Engineer: The target is single-stranded DNA-binding protein from Bartonella: MLNKVTLIGYLGADPEGKMMPSGAEIVNFQLATSQSYTDKETHQKIKKTEWHSVVIFNPQLAKIALQYLNKGSKIYLEGQLQTRKWQDKKGQDHSTTEIILPQYKSK

The starting binder is a nanobody: QVQLVESGGGLVQAGDSLRLSCAASGRTDDIFAMGWFRQAPGKERERVASIYLDFDFTDYADSVKGRFTISRDNAKRTLYLQMNTLKPEDTAVYYCAADTFYRRSYWGQGTQVTVSS

Predicted starting complex, target first:
């Protein structure tokens, strides 16, 4: 089976680090990818932007991201899709789909 | 669900060694990192040592570097902390922690380590 995502896009904000209880640090950021096309009816250029939640679990890549990436940085990444379920402070259930860069074979 | 149970704490003299154990059970396949933290009375939690399970990458707090060694036994799903050359300032409750790729974290009940002069 294959679960692989490849993206080239721009960071929406500086990467954020989060220290986990084990002492590991993960890094997250939002990555924008865009498509442009011309509407045949109006002749207007339309831009469609998709935002992707990215989480880096690889400690070497996490360090690089915090040191070198900023809002507006253009990057290439390879990762995999993962959906996690969580409950907010009011007890409501949520599902979040993220692109993770796991410890092994992340770019 | 992951359950963590610490053991191996106790009362020792300065300069002695102790080895802490943390047995992990339940659904442990999603754990990407484990570690030890400690909390002395009236103080905030302090990270002690961490290990990333897919690499042999470890990290230590400066205060314990060179004296403590984190390790694990994959066959038994057990995390260890070898504590050498113990000092009175190492006195604390020591907790094992585990983090998953799904951003869920687990920790045990803690084990007391007391180092007398």
């Amino acid at each position: 089976m294959l679960n692989k995502v490849t993206l080239i896009g721009y960071l929406g904000a500086d990467p954020e680090g989060k220290m986990m209880p084990s002492g590991a640090e993960i890094v997250n950021f939002q990555l924008a990818t865009s498509q442009s096309y011309t509407d045949k009816e109006t002749h207007q250029k339309i831009k469609k932007t998709e935002w992707h939640s990215v989480v880096i679990f690889n400690p070497q890549l996490a360090k690089i991201a915090l040191q070198y990436l900023n809002k507006g940085s253009k990057i290439y990444l390879e990762g995999q899709l993962q959906t996690r379920k969580w409950q907010d402070k009011k007890g409501q259930d949520h599902s979040t789909t993220e692109i993770i860069l796991p410890q092994y074979k992340s770019k | 669900q992951v359950q963590l149970v610490e053991s191996g704490g106790g009362l020792v003299q300065a300069g002695d060694s102790l080895r802490l154990s943390c047995a992990a059970s339940g659904r442990t396949d999603d754990i990407f990192a484990m570690g030890w933290f400690r909390q002395a009375p009236g103080k905030e939690r302090e990270r002690v040592a961490s290990i990333y399970l897919d690499f042999d990458f470890t990290d230590y707090a400066d205060s314990v570097k060179g004296r403590f060694t984190i390790s694990r036994d994959n066959a038994k799903r057990t995390l260890y902390l070898q504590m050498n050359t113990l000092k009175p300032e190492d006195t604390a409750v020591y907790y094992c922690a585990a983090d998953t790729f799904y951003r869920r974290s687990y920790w045990g009940q803690g084990t007391q380590v007391t180092v007398s002069s």

Where do they meet?

Analyst: Mainly at the target's Met20 to Ile26, Phe57, Pro59, Pro102 and Gln103, and a strand bearing Gln82 and Arg84. The binder's Phe32 in CDR1 rests on Ala24, Ile26, Phe57 and Gln103. CDR2 reaches Pro59 and Gln103, while CDR3 spans Pro21 to Arg84. Each chain is numbered sequentially, without an antibody scheme. All structures and binding outcomes here are computed predictions, not measurements.

Engineer: What does p.Ala97Met/p.Thr100Ile do in the binder's CDR3?

Analyst: Computed binding goes down. Met97 keeps alanine's contact with target Pro21 and adds Ser22, while position 100 only grazes target Phe57 either way. The binder's Arg47 and Ser50 shift from target Gly23 to Ser22, and its Phe32 loses a backbone hydrogen bond to target Gln103. The extra bulk may displace the binder, though neither replacement is isolated.

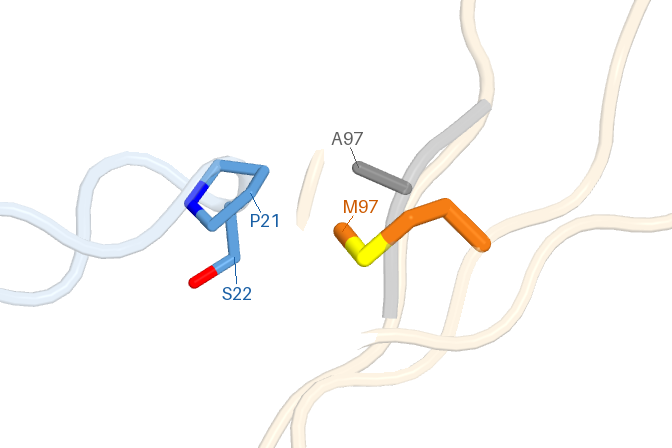
The p.Ala97Met replacement near target Pro21 and Ser22, with the old side chain gray, the new one orange and target residues blue. Only one of the repeated predictions is pictured each time, with dashes for its possible hydrogen bonds; the description keeps to bonds found in a majority of the models.

Engineer: And p.Ala33Leu, in CDR1?

Analyst: It sends computed binding sharply down. Ala33 lies just within reach of target Ser22, Ala24 and Gln103. With leucine, no reliable bound arrangement emerges, so a lack of room is only an inference.

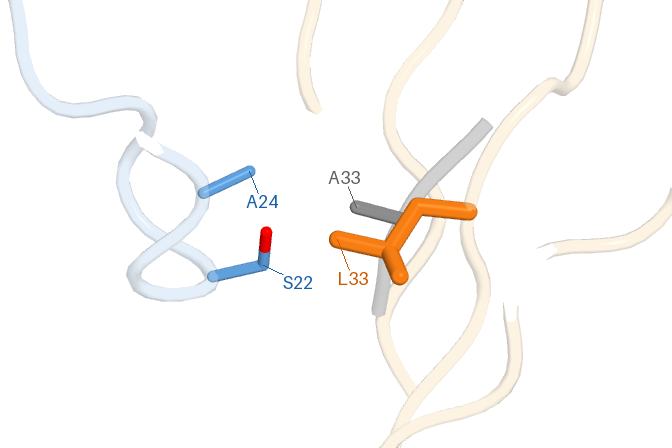
The p.Ala33Leu replacement with target Ser22 and Ala24.

Engineer: What about p.Phe101Tyr in CDR3?

Analyst: Computed binding goes up, making this the best design so far. Tyrosine keeps the ring against target Phe57 and Pro102, and its backbone gains a hydrogen bond to target Gln82. That bond does not use the added hydroxyl, so tyrosine may help by seating the loop better.

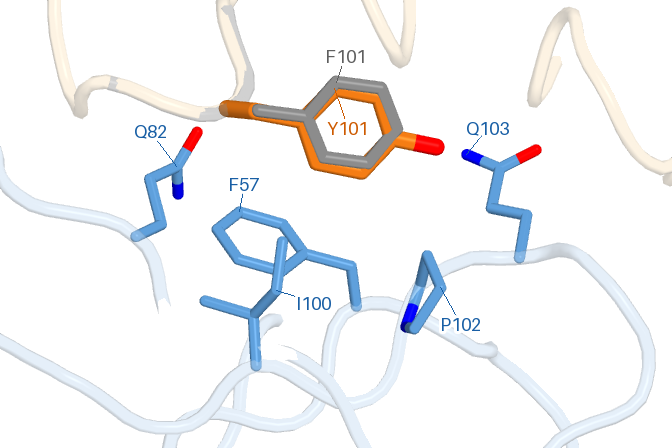
The p.Phe101Tyr replacement among target Phe57, Gln82, Pro102 and Gln103.

Engineer: With Tyr101 carried forward, how does p.Arg103Gln fare?

Analyst: Computed binding holds about level, so it is not kept. This CDR3 arginine touches target Ile26, Val55 and Arg84 and forms a salt bridge with Glu98, but its charge sits close to Arg84's. Glutamine hydrogen-bonds to Glu98 and trades Val55 for target Phe57. Losing an attraction and a repulsion together may roughly cancel.

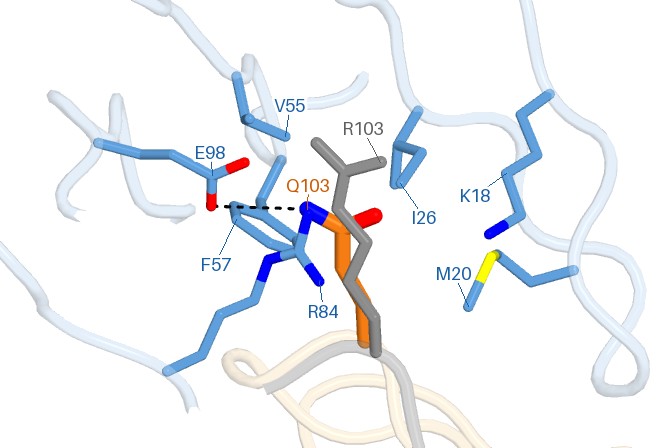
The p.Arg103Gln replacement among target Ile26, Val55, Phe57, Arg84 and Glu98.

Engineer: And the pair p.Arg103Gln/p.Arg104Gln?

Analyst: Up goes computed binding, and both replacements join the best design so far. Binder Gln103 now hydrogen-bonds to target Lys18 and lies against Ile26 and Phe57, away from Arg84 and Glu98. Since p.Arg103Gln alone makes little difference, p.Arg104Gln appears to tip the balance, although neither residue at 104 has a lasting target contact here. Less positive charge near the target's basic residues could explain it.

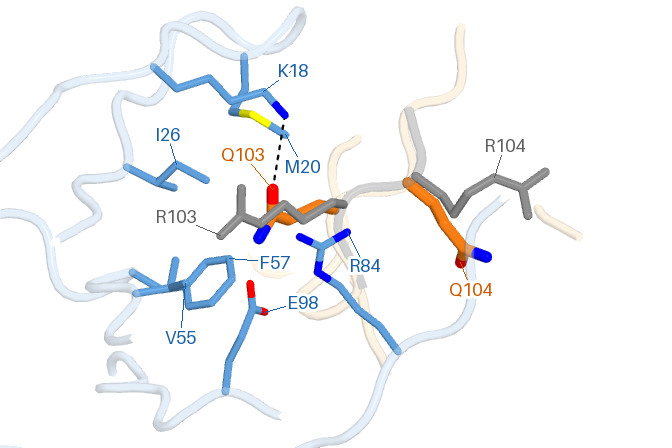
The p.Arg103Gln/p.Arg104Gln variant with target Lys18, Ile26, Phe57, Arg84 and Glu98.

Engineer: What comes of p.Phe32Trp/p.Ser105Val?

Analyst: Computed binding falls steeply. Trp32 reaches target Met20 but loses phenylalanine's contacts with target Gln103, including the backbone hydrogen bond. Val105 in CDR3 touches target Pro21 as serine does. The binder's Gln103 also lets go of Lys18 and Ile26. The larger ring may crowd this shared surface, but valine could contribute too.

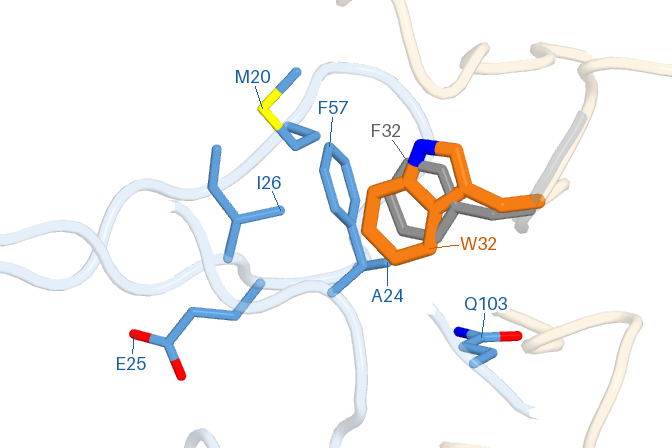
The p.Phe32Trp replacement among target Met20, Ala24, Ile26, Phe57 and Gln103.

Engineer: How about p.Asp54Tyr/p.Gln103Tyr?

Analyst: There is a large drop in computed binding. Tyr54 in CDR2 keeps the backbone hydrogen bond to target Gln103 and adds contact with Tyr104. The binder's Tyr103 stays on target Ile26 and reaches Arg84, but gives up Phe57 and the bond to Lys18. The added rings apparently do not repay those losses, though their separate effects are unknown.

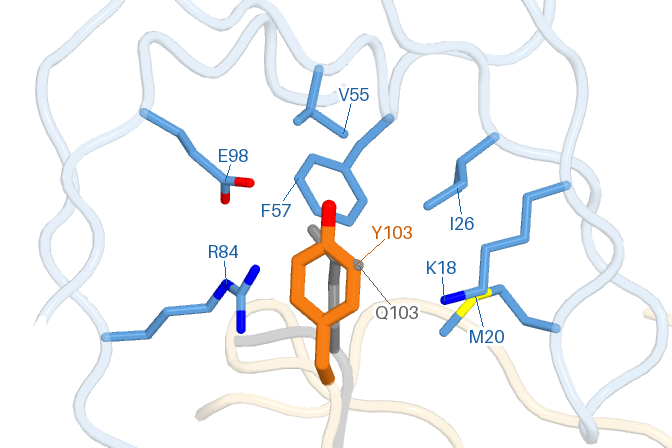
The p.Gln103Tyr replacement near target Lys18, Ile26, Phe57 and Arg84.

Engineer: What happens with p.Ser50Arg/p.Tyr52Phe in CDR2?

Analyst: Computed binding goes far down. Phe52 still touches target Ala24, Pro59 and Gln103, but without the hydroxyl it loses the hydrogen bond to Glu25's backbone. Arg50 bonds to the backbone of target Gly23 instead of Ser22, and binder Arg47 loses Gly23. Either the missing hydroxyl or a long, charged chain beside this turn could be responsible.

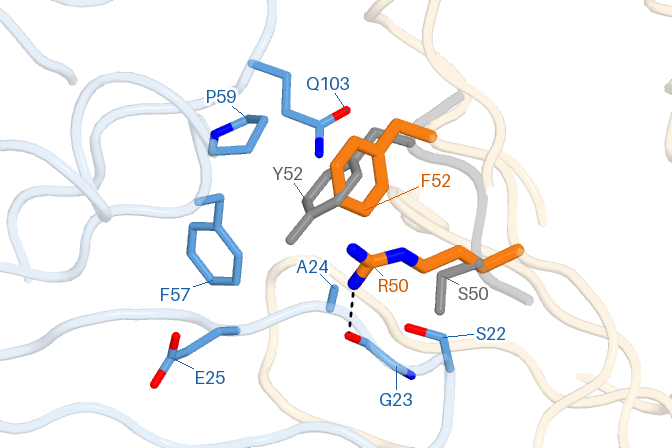
The p.Ser50Arg/p.Tyr52Phe variant with target Ser22, Gly23, Ala24, Glu25 and Pro59.

Engineer: And p.Asp99Ser in CDR3?

Analyst: That lowers computed binding. Like aspartate, serine touches target Met20 and hydrogen-bonds to Ser22's side chain and backbone, so the contacts do not explain it. A charged carboxylate may simply accept those bonds more strongly.

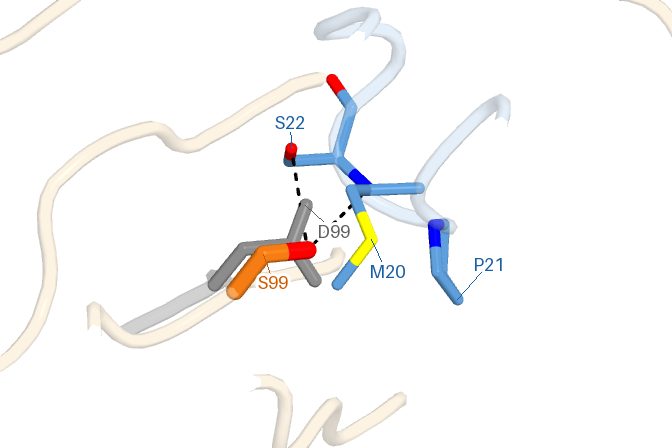
The p.Asp99Ser replacement beside target Met20, Pro21 and Ser22.

Engineer: What does p.Asp54Glu/p.Phe55Ala do in CDR2?

Analyst: Computed binding rises, and this becomes the best design so far. Glu54 keeps aspartate's contact and backbone hydrogen bond with target Gln103. Phe55 by now touches only that glutamine, whereas Ala55 also reaches target Pro59 and forms its own backbone bond to Gln103. A smaller side chain may let the loop settle closer, but the credit belongs to the pair.

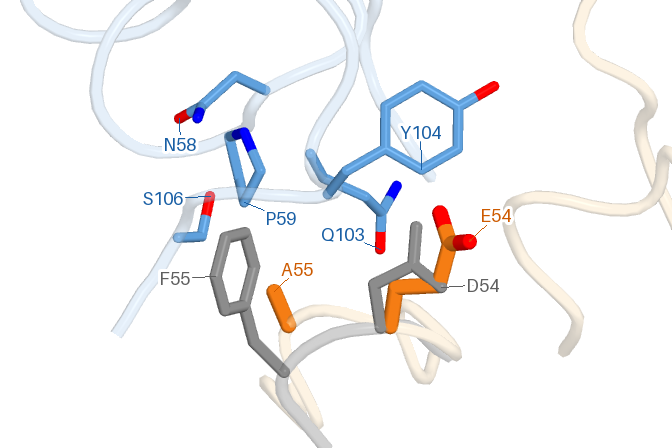
The p.Asp54Glu/p.Phe55Ala variant near target Pro59, Gln103 and Tyr104.

Engineer: From there, what about p.Ala55Phe/p.Tyr101Phe?

Analyst: Computed binding declines. Phe55 meets target Tyr104 but loses alanine's hold on Pro59 and Gln103. Phe101 keeps target Phe57, Pro102 and the Gln82 bond, but lacks the hydrogen bond tyrosine now makes to target Gln103's backbone. Both replacements thus loosen the grip on the same residue, a plausible cause.

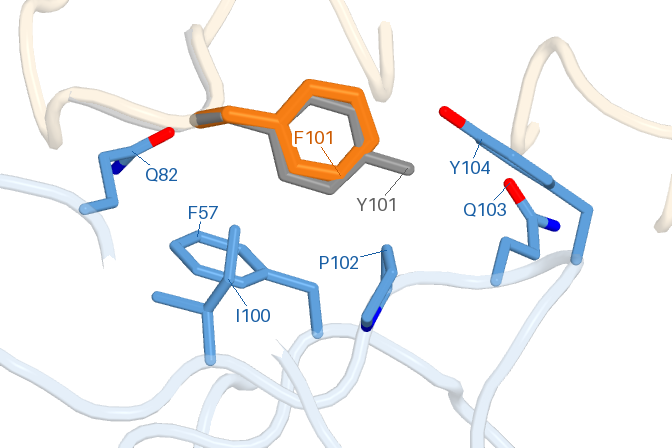
The p.Tyr101Phe replacement among target Phe57, Gln82, Pro102 and Gln103.

Engineer: How does p.Thr100Tyr fare in CDR3?

Analyst: Down goes computed binding. Threonine and tyrosine alike only brush target Phe57. Binder Asp99 gains contact with Ser22, and Tyr101 gains a hydrogen bond to target Gln103, so the contacts leave the decline unexplained.

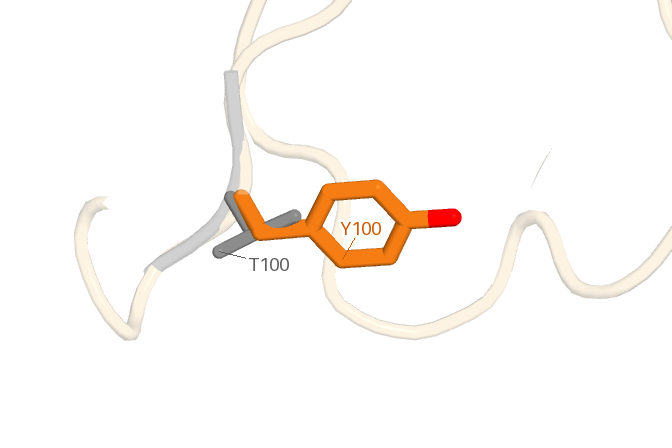
The p.Thr100Tyr replacement, with no target residue close enough to be drawn.

Engineer: And p.Asp99Thr/p.Tyr101Lys?

Analyst: Computed binding drops a long way. Thr99 retains the Met20 contact and Ser22 bonds. Lys101 keeps the backbone bond to target Gln82 but loses Phe57, Pro102 and Gln103, and binder Phe32 and Tyr52 also lose interactions with that glutamine. Lysine probably substitutes poorly for a flat ring, and removing Asp99's charge may add to the cost.

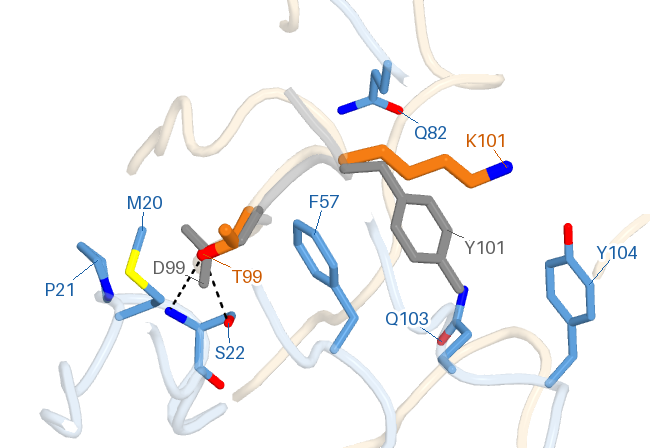
The p.Asp99Thr/p.Tyr101Lys variant with target Met20, Ser22, Phe57, Gln82 and Gln103.

Engineer: What about p.Ala55Ser in CDR2?

Analyst: Computed binding is essentially unchanged, and alanine stays. Serine keeps the backbone bond to target Gln103 and adds a side-chain bond, but loses the snug contact with Pro59 and Gln103. Binder Ser50 also loses its bond to target Ser22. The gains and losses seem to balance.

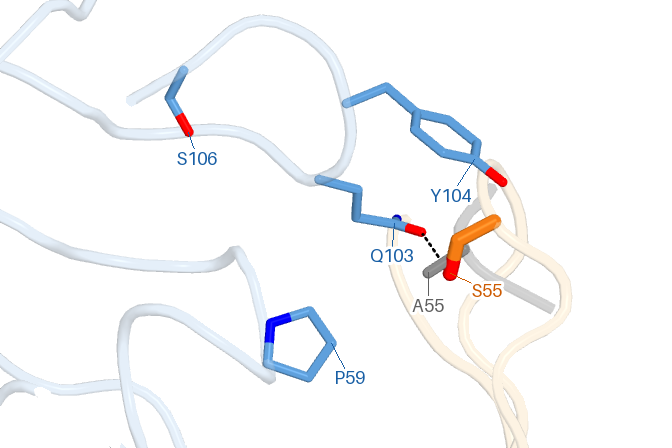
The p.Ala55Ser replacement near target Pro59, Gln103 and Tyr104.

Engineer: What follows from p.Leu53Lys/p.Tyr101Gln?

Analyst: A fall in computed binding. Position 53 in CDR2 hardly reaches target Gln103 with either residue. Gln101 retains only the backbone bond to target Gln82, leaving Phe57 and Pro102, while binder Phe32 and Ala55 lose their backbone bonds to target Gln103. The resemblance to Lys101 suggests the ring supports the surrounding interface, though both variants carry another replacement.

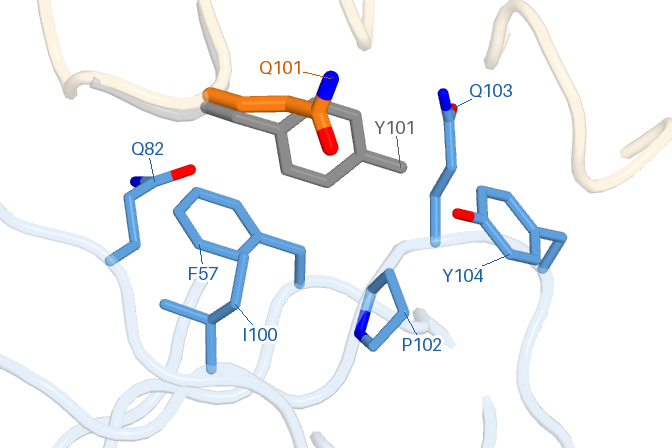
The p.Tyr101Gln replacement among target Phe57, Gln82, Pro102 and Gln103.

Engineer: And p.Asp99Glu/p.Gln103Glu, both in CDR3?

Analyst: Computed binding goes down sharply. Binder Glu103 forms salt bridges with target Lys18 and Arg84, but approaches the like charge of Glu98 and leaves Phe57. The longer Glu99 keeps the bond to target Ser22's side chain but loses the one to its backbone. Repulsion, poorer geometry or both may outweigh the new bridges.

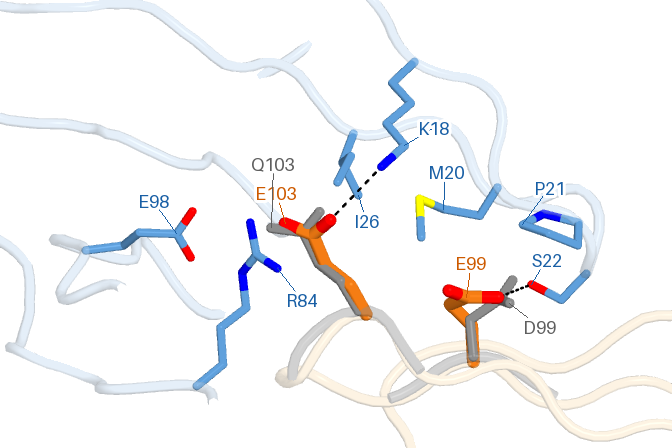
The p.Asp99Glu/p.Gln103Glu variant with target Lys18, Ser22, Arg84 and Glu98.

Engineer: What does p.Glu54Asp/p.Gln103Arg do?

Analyst: Computed binding moves down. Asp54 meets target Gln103 just as glutamate does. Arg103 regains the Glu98 salt bridge and hydrogen-bonds to target Asn28, but sits near the positive Lys18 and Arg84, and binder Tyr101 loses its bond to Gln82. Repulsion may matter, yet arginine and glutamine are about level in the earlier comparison, so the surrounding sequence or Asp54 could also count.

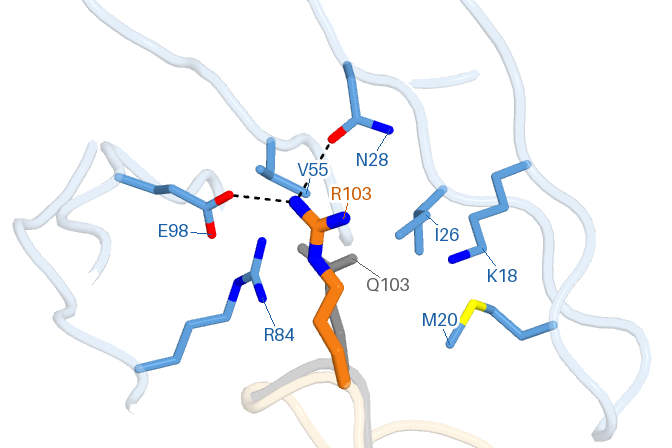
The p.Gln103Arg replacement among target Lys18, Asn28, Arg84 and Glu98.

Engineer: Which design is best overall?

Analyst: The one carrying p.Asp54Glu/p.Phe55Ala/p.Phe101Tyr/p.Arg103Gln/p.Arg104Gln. Its computed binding is far above the starting nanobody's, and its interface is confidently predicted.

Its sequence is: QVQLVESGGGLVQAGDSLRLSCAASGRTDDIFAMGWFRQAPGKERERVASIYLEADFTDYADSVKGRFTISRDNAKRTLYLQMNTLKPEDTAVYYCAADTYYQQSYWGQGTQVTVSS

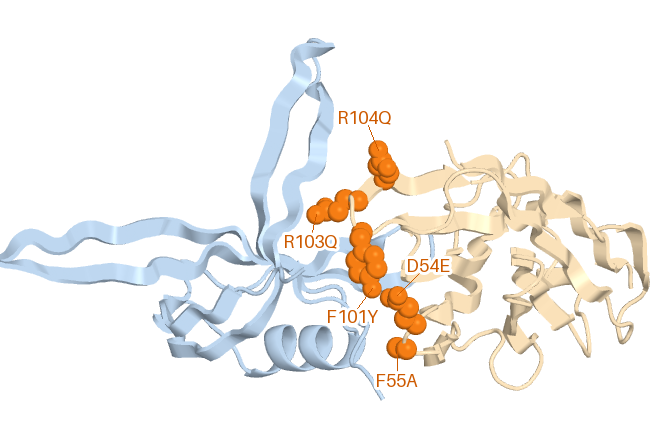
The whole final complex, with the target pale blue, the binder pale orange and side chains that differ from the start as orange spheres.

Engineer: So what does this target want from a binder?

Analyst: The predictions favor aromatic rings on its nonpolar surface, supported by hydrogen bonds. Binder Phe32 covers target Ala24, Ile26 and Phe57, Tyr52 touches Pro59 and bonds to Glu25's backbone, and Tyr101 lies against Phe57 and Pro102. Target Gln103 is a hub, bonded by binder positions 32, 54, 55 and 101. A small alanine or serine suits 55, alongside Glu54.

At the target's Ser22 turn, they favor the binder's short, polar Ser50 and acidic Asp99. Facing the mixed charges of target Lys18, Arg84 and Glu98, they favor neutral glutamine at binder 103, paired with glutamine at 104.

They argue against extra bulk at binder 33 and 100 and against replacing Asp99. With less certainty, because the replacements come in pairs, they also argue against larger residues at 32, 50, 55 and 97, losing the hydroxyl at 52 or the ring at 101, and tyrosine or glutamate at 103.